The target is a gamma-glutamyl-gamma-aminobutyrate hydrolase family protein from Bacillota.

Target sequence: MKPIIAITPNLDEELATLKHAYADCVVKAGGIPVMIPFGISENDIAQLAGLADGLLLSGGADVDPSSFGESPHRELGRVTPERDRVEFGLTREFVKRDKPIFAICRGIQVLNAALGGSLYQDIASQCPGSHQHTQKASRSHLSHTVAVEEGSLLHRIAGTGEFKVNSFHHQSIKRPAPGLRITAKSADGIVEALEGESHSFTLGVQWHPEDTAAADDVSRSLFEAFVASCRKSGKSS

Starting nanobody, numbered sequentially along its chain: QLQLVESGGGLVQAGGSMRLSCAASRNISRLEMGWHRQAPGKQRELVAKIFFEFTDYADSVKGRFTISRDNTKNTVYLQMNSLKVEDTAVYYCAARKVYTGETYWGQGTQVTVSS

Backbone model:
């Protein structure tokens, strides 16, 4: 039976939108993607977390810095508090149930903030010496290298301790949440991956593997491993 | 072309144990590997599959069978314990490229469980 993968869409004014690549990667990995709408209650969120087999936190705009106790930085982009609310709720429910989470770009930031971590709201002004993390090349171009912690889940999926990724973000992880571990960084020290220390499968990546999966083995394997992990256990529901 | 060769089948008494092996002709680290079986007069059914470290089992074998892999040897194993007569079947090794659906099959190995 194929796992049901809850995917959080973007909220742009009155539209909930999701880039097709997220759903396509889930389908090709053998899962059934289901887009989770907004305006649902905390009880609805808990019920949905009970029904879905995995959570994919998609990319998007900035996380509201009030969630990690900060005032808005002057370079803060658009925030969507209703999206934050639903995604934080889903994240906490999936962690509680030990159900798989795969978090992409904004998703890694949501994962971290929801569990008590913090973000740099703008890399260029807050991280001296940082390199370009919003690439001007096409989304399919693998612009820079990440170094991966040996023995991590990401290392086992990638089959190597180093590989290239695309990059489209101006925020990054500052302090990892309790229970999350940094498992990849770029050469300038920017966090590129987080993993759950005691979870079956909790993986966040700062790049966009959904845009490179057609041609890149590591990108494809991330989705395939995530979906495979959703078939593994019923113990946490 | 990926080639899969099963071994380890044969005759065993009910309650016994047996280990099947599947040797692959090339790297299997990014493939979904699995065991399927076909009893006389029945359709082929999934027994177990493994992709990276993640496993899945048919309800009828859960707790009795264990799938494992050794990527350095390009080999997949099926440890079968507490065997039942209804486990009698031809067991097939399979390798699947999940993204495309392309699947490769072995020739099969007979497992016969006698009462």
């Amino acid at each position: 039976m194929k796992p049901i993968i809850a995917i959080t869409p973007n909220l742009d004014e009155e539209l909930a939108t999701l880039k097709h690549a997220y759903a396509d990667c889930v389908v090709k990995a053998g899962g059934i993607p289901v887009m989770i709408p907004f305006g649902i209650s905390e009880n609805d969120i808990a019920q949905l977390a009970g029904l879905a087999d995995g959570l994919l936190l998609s990319g998007g705009a900035d996380v509201d810095p009030s969630s990690f106790g900060e005032s808005p930085h002057r370079e803060l982009g658009r925030v969507t508090p209703e999206r934050d609310r639903v995604e934080f709720g889903l994240t906490r429910e999936f962690v509680k149930r030990d159900k798989p989470i795969f978090a992409i770009c904004r998703g890694i930031q949501v994962l971290n903030a929801a569990l008590g971590g913090s973000l740099y709201q703008d890399i260029a002004s807050q991280c001296p010496g940082s390199h370009q993390h919003t690439q001007k090349a096409s989304r399919s171009h693998l612009s820079h290298t990440v170094a991966v912690e040996e023995g991590s889940l990401l290392h086992r999926i990638a089959g190597t301790g180093e590989f290239k990724v695309n990059s489209f973000h101006h925020q990054s992880i500052k302090r990892p949440a309790p229970g999350l571990r940094i498992t990849a960084k770029s050469a300038d020290g920017i966090v590129e991956a987080l993993e759950g220390e005691s979870h079956s499968f909790t993986l966040g990546v700062q790049w966009h593997p959904e845009d490179t999966a057609a041609a890149d083995d590591v990108s494809r394997s991330l989705f395939e491993a995530f979906v495979a992990s959703c078939r593994k256990s019923g113990k946490s529901s | 072309q990926l080639q899969l060769v099963e071994s380890g089948g044969g005759l065993v008494q009910a309650g016994g144990s047996m280990r099947l092996s599947c040797a692959a002709s090339r790297n299997i680290s990014r493939l979904e590997m699995g065991w399927h079986r076909q009893a006389p007069g029945k359709q082929r059914e999934l027994v177990a599959k493994i992709f990276f470290e993640f496993t899945d089992y048919a309800d009828s074998v859960k707790g009795r069978f264990t799938i494992s892999r050794d990527n350095t040897k390009n080999t997949v194993y099926l440890q079968m314990n507490s065997l039942k007569v209804e486990d009698t079947a031809v067991y097939y090794c399979a390798a699947r490229k999940v993204y495309t659906g392309e699947t490769y099959w072995g020739q099969g190995t007979q497992v016969t469980v006698s009462s």

The structures and binding effects described here may be plausible, but all are computed and none is measured.

## Trial 1: E32G

E32G, in CDR1 of the binder, is predicted to be severely damaging. The glutamate forms a salt bridge with target R231, whereas the glycine variant cannot be placed on the target with confidence. Lost charge pairing or a looser backbone could be responsible. The starting sequence remains the working design.

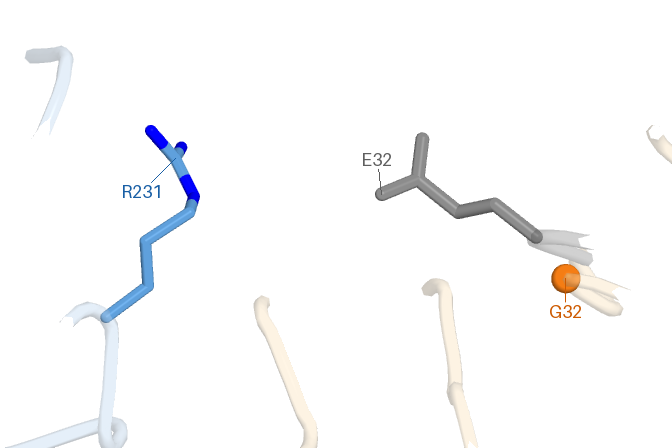
E32G beside target R231, with the old side chain in gray, the new residue in orange and the target in blue. Throughout, dashed lines are the polar contacts of just the one model drawn; the text follows the consensus of the predictions, so the two can differ.

## Trial 2: Y99W

With Y99W in CDR3, predicted binding is much stronger. Tyrosine lies against target K28 and R220 and hydrogen-bonds through its backbone to E224. Tryptophan keeps these contacts and extends its packing to target C25, A29, A213, F223 and E224, suggesting that the larger ring better fills a space between helices. Elsewhere, binder T55 gains hydrogen bonds to target G234, and binder F52 replaces V98 against target E224. Y99W enters the working design.

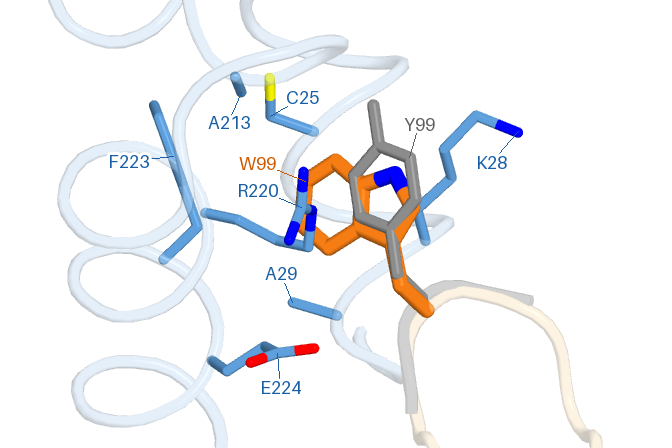
Y99W among target C25, K28, A29, A213, R220, F223 and E224.

## Trial 3: R30N

The CDR1 mutation R30N scores far below the working design. Arginine hydrogen-bonds to the backbone of target I157 and A158 and to S221, while resting against D217. Asparagine only grazes target S221 and E224, probably because it is too short to reach the same backbone groups. R30 stays.

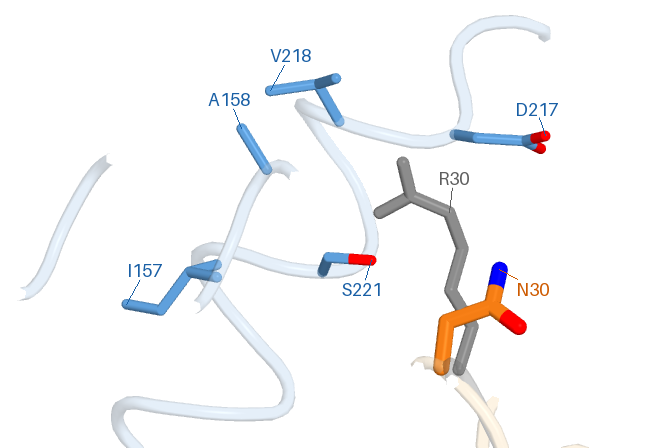
R30N with target I157, A158, D217 and S221.

## Trial 4: R30I

R30I is predicted to impair binding greatly and is dropped. Isoleucine has no side-chain donors to replace the arginine's hydrogen bonds to target I157, A158 and S221. That is a likely cause, although the variant yields no reliable bound structure in which to check it.

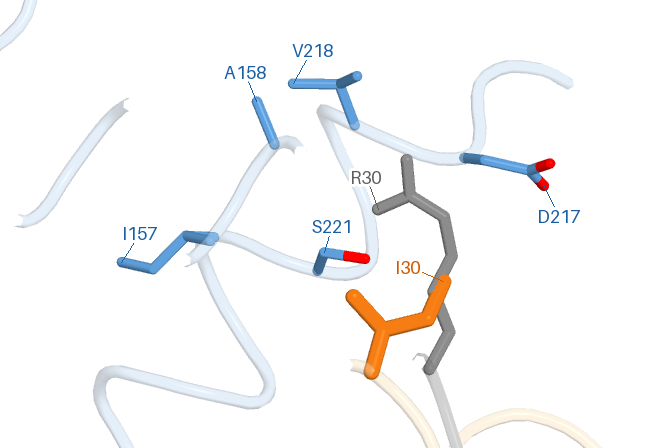
R30I with target I157, A158, D217 and S221.

## Trial 5: S29H

S29H, also in CDR1, is predicted to be advantageous. Serine makes no consistent contact, while histidine hydrogen-bonds to the backbone of target R156 and I157 and leans on G159. The longer side chain seems to extend the hold on the helix end that binder R30 already engages. The working design now carries S29H and Y99W.

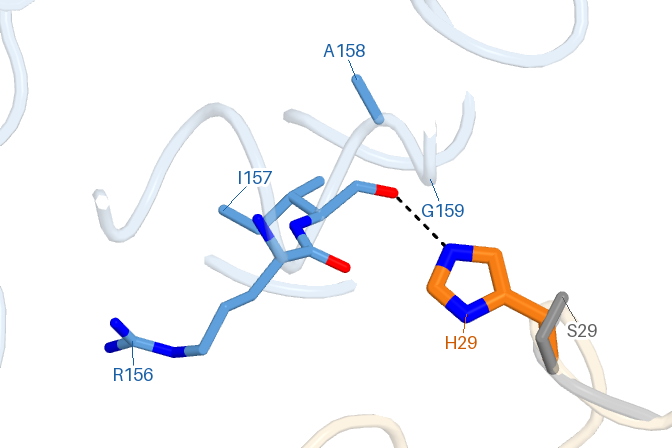
S29H next to target R156, I157, A158 and G159.

## Trial 6: R30K

The R30K variant is a poorer predicted binder. Lysine keeps the hydrogen bond to target A158 and forms a salt bridge with D217, but loses the hydrogen bonds to I157 and S221. Binder H29 also gives up part of its hold. Positive charge alone appears insufficient, perhaps because arginine's broad guanidinium group can reach several acceptors at once. The mutation is not kept.

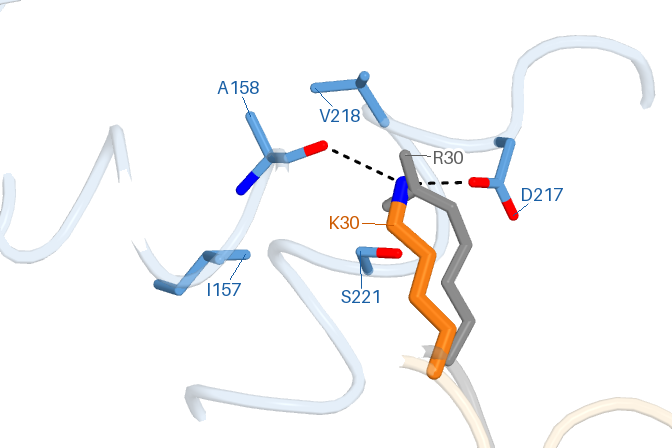
R30K near target I157, A158, D217 and S221.

## Trial 7: F54H

Predicted binding is weaker with F54H in CDR2. Phenylalanine covers a largely nonpolar patch formed by target F201, A225, A228 and S229. Histidine instead touches A228 and R231 and hydrogen-bonds to the A228 backbone. The new bond apparently does not repay the lost hydrophobic contact, and F54 is retained.

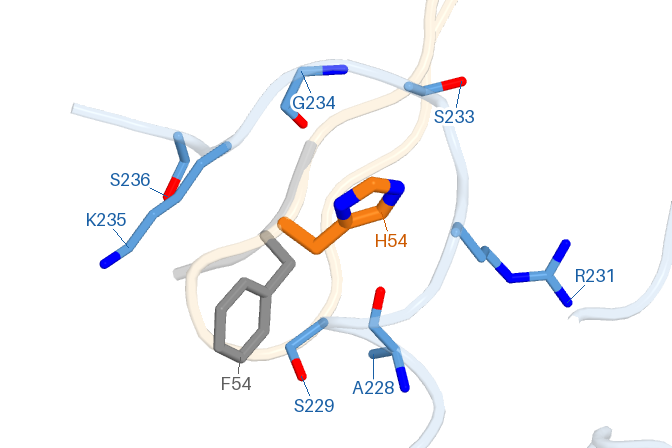
F54H with target A228, S229, R231 and the stretch from S233 to S236.

## Trial 8: T55P

T55P, in CDR2, is predicted to be tolerated, scoring about level with the working design. Threonine only brushes target S233 in this background, and proline has no lasting contact, so there seems little to lose. A salt bridge between binder E32 and target R231 reappears without a net benefit. The working design is unchanged.

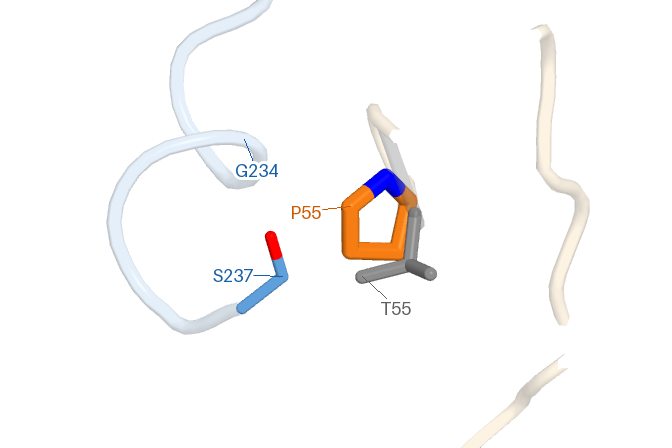
T55P alongside target G234 and S237.

## Trial 9: W99Q

W99Q gives a far poorer predicted binder. Glutamine still meets target K28, R220 and E224, and hydrogen-bonds to E224, but no longer reaches C25, A29, A213 or F223. Binder H29 and R30 also lose some of their bonds to the target backbone. Together with the tyrosine result, this suggests that the site rewards a large, mostly nonpolar ring. W99 stays.

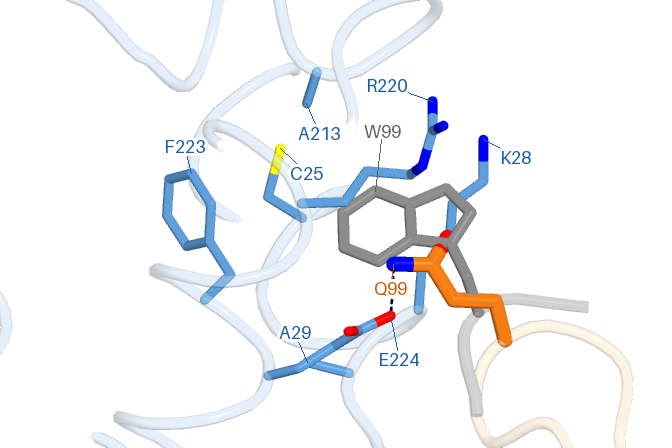
W99Q among target C25, K28, A29, A213, R220, F223 and E224.

## Trial 10: F54Q

F54Q is predicted to impair binding and is set aside. Glutamine remains against target A228 and S229 but loses F201 and A225. Histidine loses these same partners, which supports the inference that position 54 needs to cover the hydrophobic part of this patch.

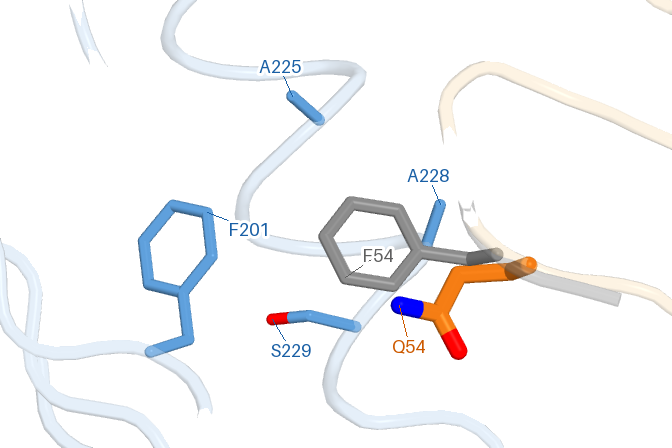
F54Q facing target F201, A225, A228 and S229.

## Trial 11: H29F

H29F leaves predicted binding about the same. The histidine's hydrogen bonds to target R156 and I157 disappear, and phenylalanine lies along A158 and G159. Ring packing may roughly offset the lost polar contacts. The working design keeps H29.

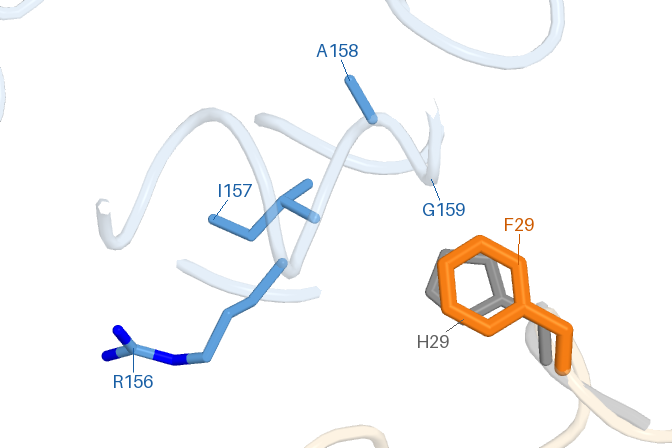
H29F next to target R156, I157, A158 and G159.

## Trial 12: R30E

With R30E, predicted binding is much weaker. Glutamate finds a salt bridge with target R220, but sits close to the like-charged D217 and makes none of the arginine's hydrogen bonds. A carboxylate cannot donate to backbone carbonyls, so lost bonding and repulsion probably both contribute. Binder H29 loses contacts too, and the mutation is discarded.

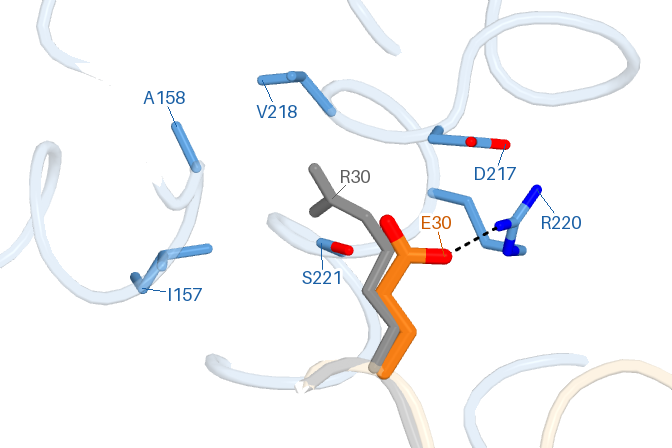
R30E with target I157, A158, D217, R220 and S221.

## Trial 13: H29F and F51L

H29F in CDR1 and F51L in CDR2 are together predicted to improve binding. F29 again trades hydrogen bonds for packing against target A158 and G159, while L51 touches target E224 and A228, just as F51 does. Binder D56 gains contact with target R231.

Since H29F alone is neutral, the gain seems to depend on F51L, either in itself or through the pairing. Leucine's unchanged partners do not explain why. Both mutations join the working design.

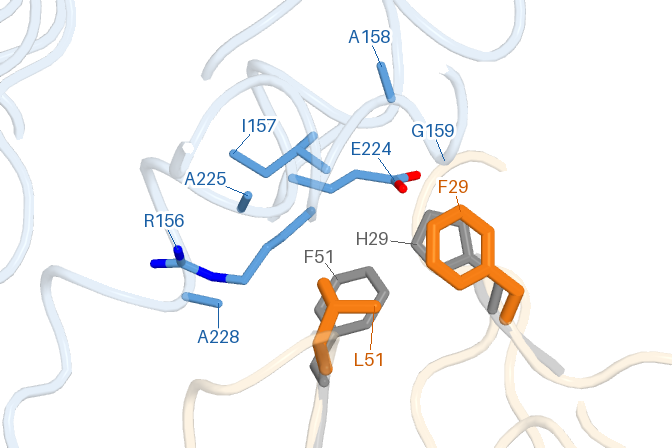
H29F and F51L with target R156 to G159, E224, A225 and A228.

## Trial 14: F52K

The CDR2 mutation F52K scores below the working design. Phenylalanine spans target I157, S221 and A225, whereas lysine touches only I157. Binder R30 gains a salt bridge with target D217 but loses its bond to I157. A flexible, charged chain is probably a poor substitute for a ring on this mostly nonpolar surface. F52 is retained.

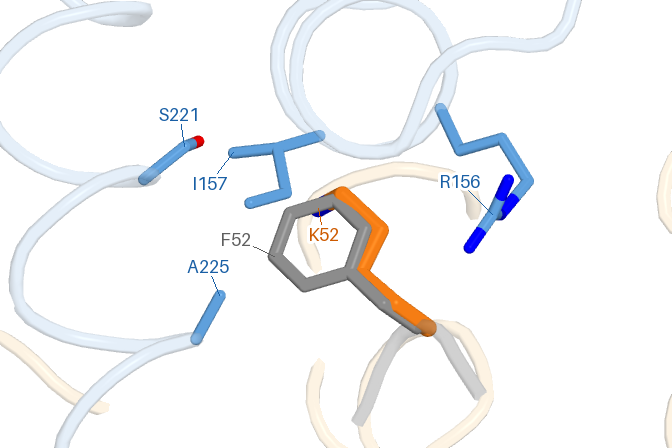
F52K near target R156, I157, S221 and A225.

## Trial 15: D56W

D56W, in CDR2, is predicted to be tolerated, with no clear gain. Aspartate contacts target R231 and hydrogen-bonds to S233. Tryptophan lies along K232 to K235, and binder L46, Y57 and D59 add backbone hydrogen bonds to the target's C-terminal tail. That tail may be too mobile for the extra contacts to count for much. D56 stays.

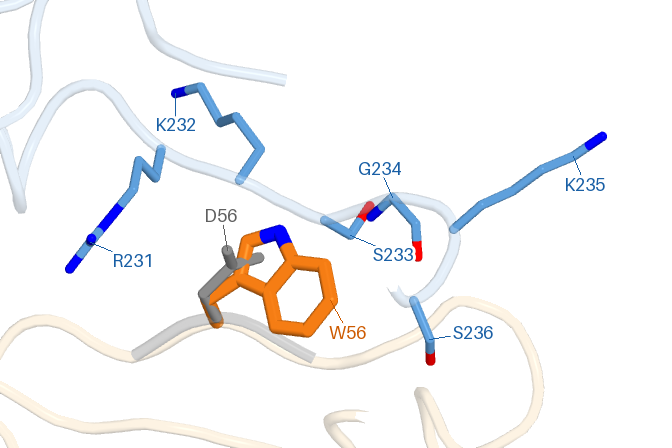
D56W along target R231 to S236.

## Trial 16: F54Y

F54Y scores about level with the working design. Tyrosine keeps target A225, A228 and S229 and exchanges F201 for K235, while binder D56 loses contact with target R231. Set against histidine and glutamine, this suggests that a six-membered ring over A225 matters more than contact with F201 itself. The mutation is not carried forward.

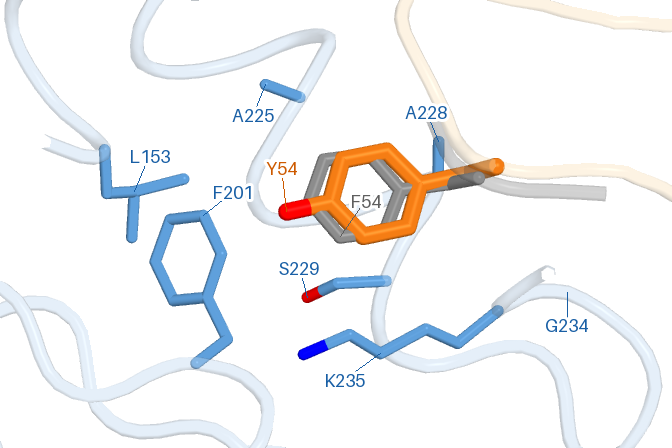
F54Y with target F201, A225, A228, S229 and K235.

## Final design

The best of the series is the working design from trial 13. It differs from the start by S29F, F51L and Y99W, is a far better predicted binder, and has a confidently modelled interface.

Final sequence: QLQLVESGGGLVQAGGSMRLSCAASRNIFRLEMGWHRQAPGKQRELVAKILFEFTDYADSVKGRFTISRDNTKNTVYLQMNSLKVEDTAVYYCAARKVWTGETYWGQGTQVTVSS

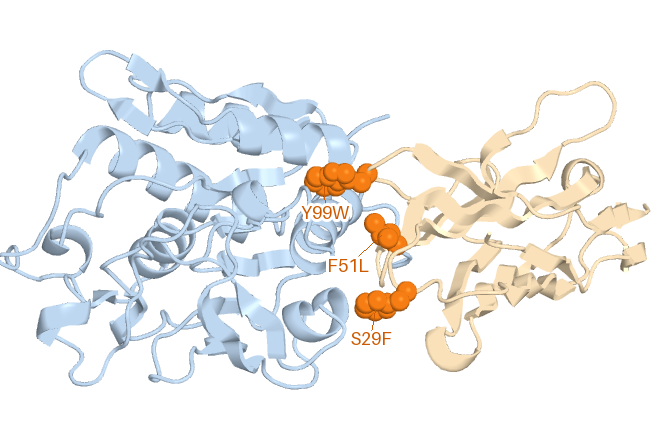
The whole final complex, with the target in pale blue, the binder in pale orange and the side chains that differ from the start as orange spheres.

## What the predictions favor

The predictions favor an interface anchored by binder W99 and R30. Position 99 does best with a large aromatic side chain reaching target C25, A213 and F223, and both tyrosine and glutamine fall far short. Position 30 calls for arginine, which bonds to target I157, A158 and S221. Lysine is poorer there, and asparagine, isoleucine and glutamate are much poorer.

In CDR2, the favored residues are hydrophobic ones along the target helix from S221 to S229: phenylalanine at 52, phenylalanine or tyrosine at 54, and leucine at 51, which is tested only alongside F29. The polar or charged replacements lysine at 52 and histidine or glutamine at 54 weaken predicted binding. At binder position 29, histidine or phenylalanine can reach target G159, which serine does not.

Glycine at binder position 32 is best avoided, although the E32 salt bridge does not persist in the final model. The changes at binder positions 55 and 56 are tolerated, but added contact with the target's tail brings no predicted advantage.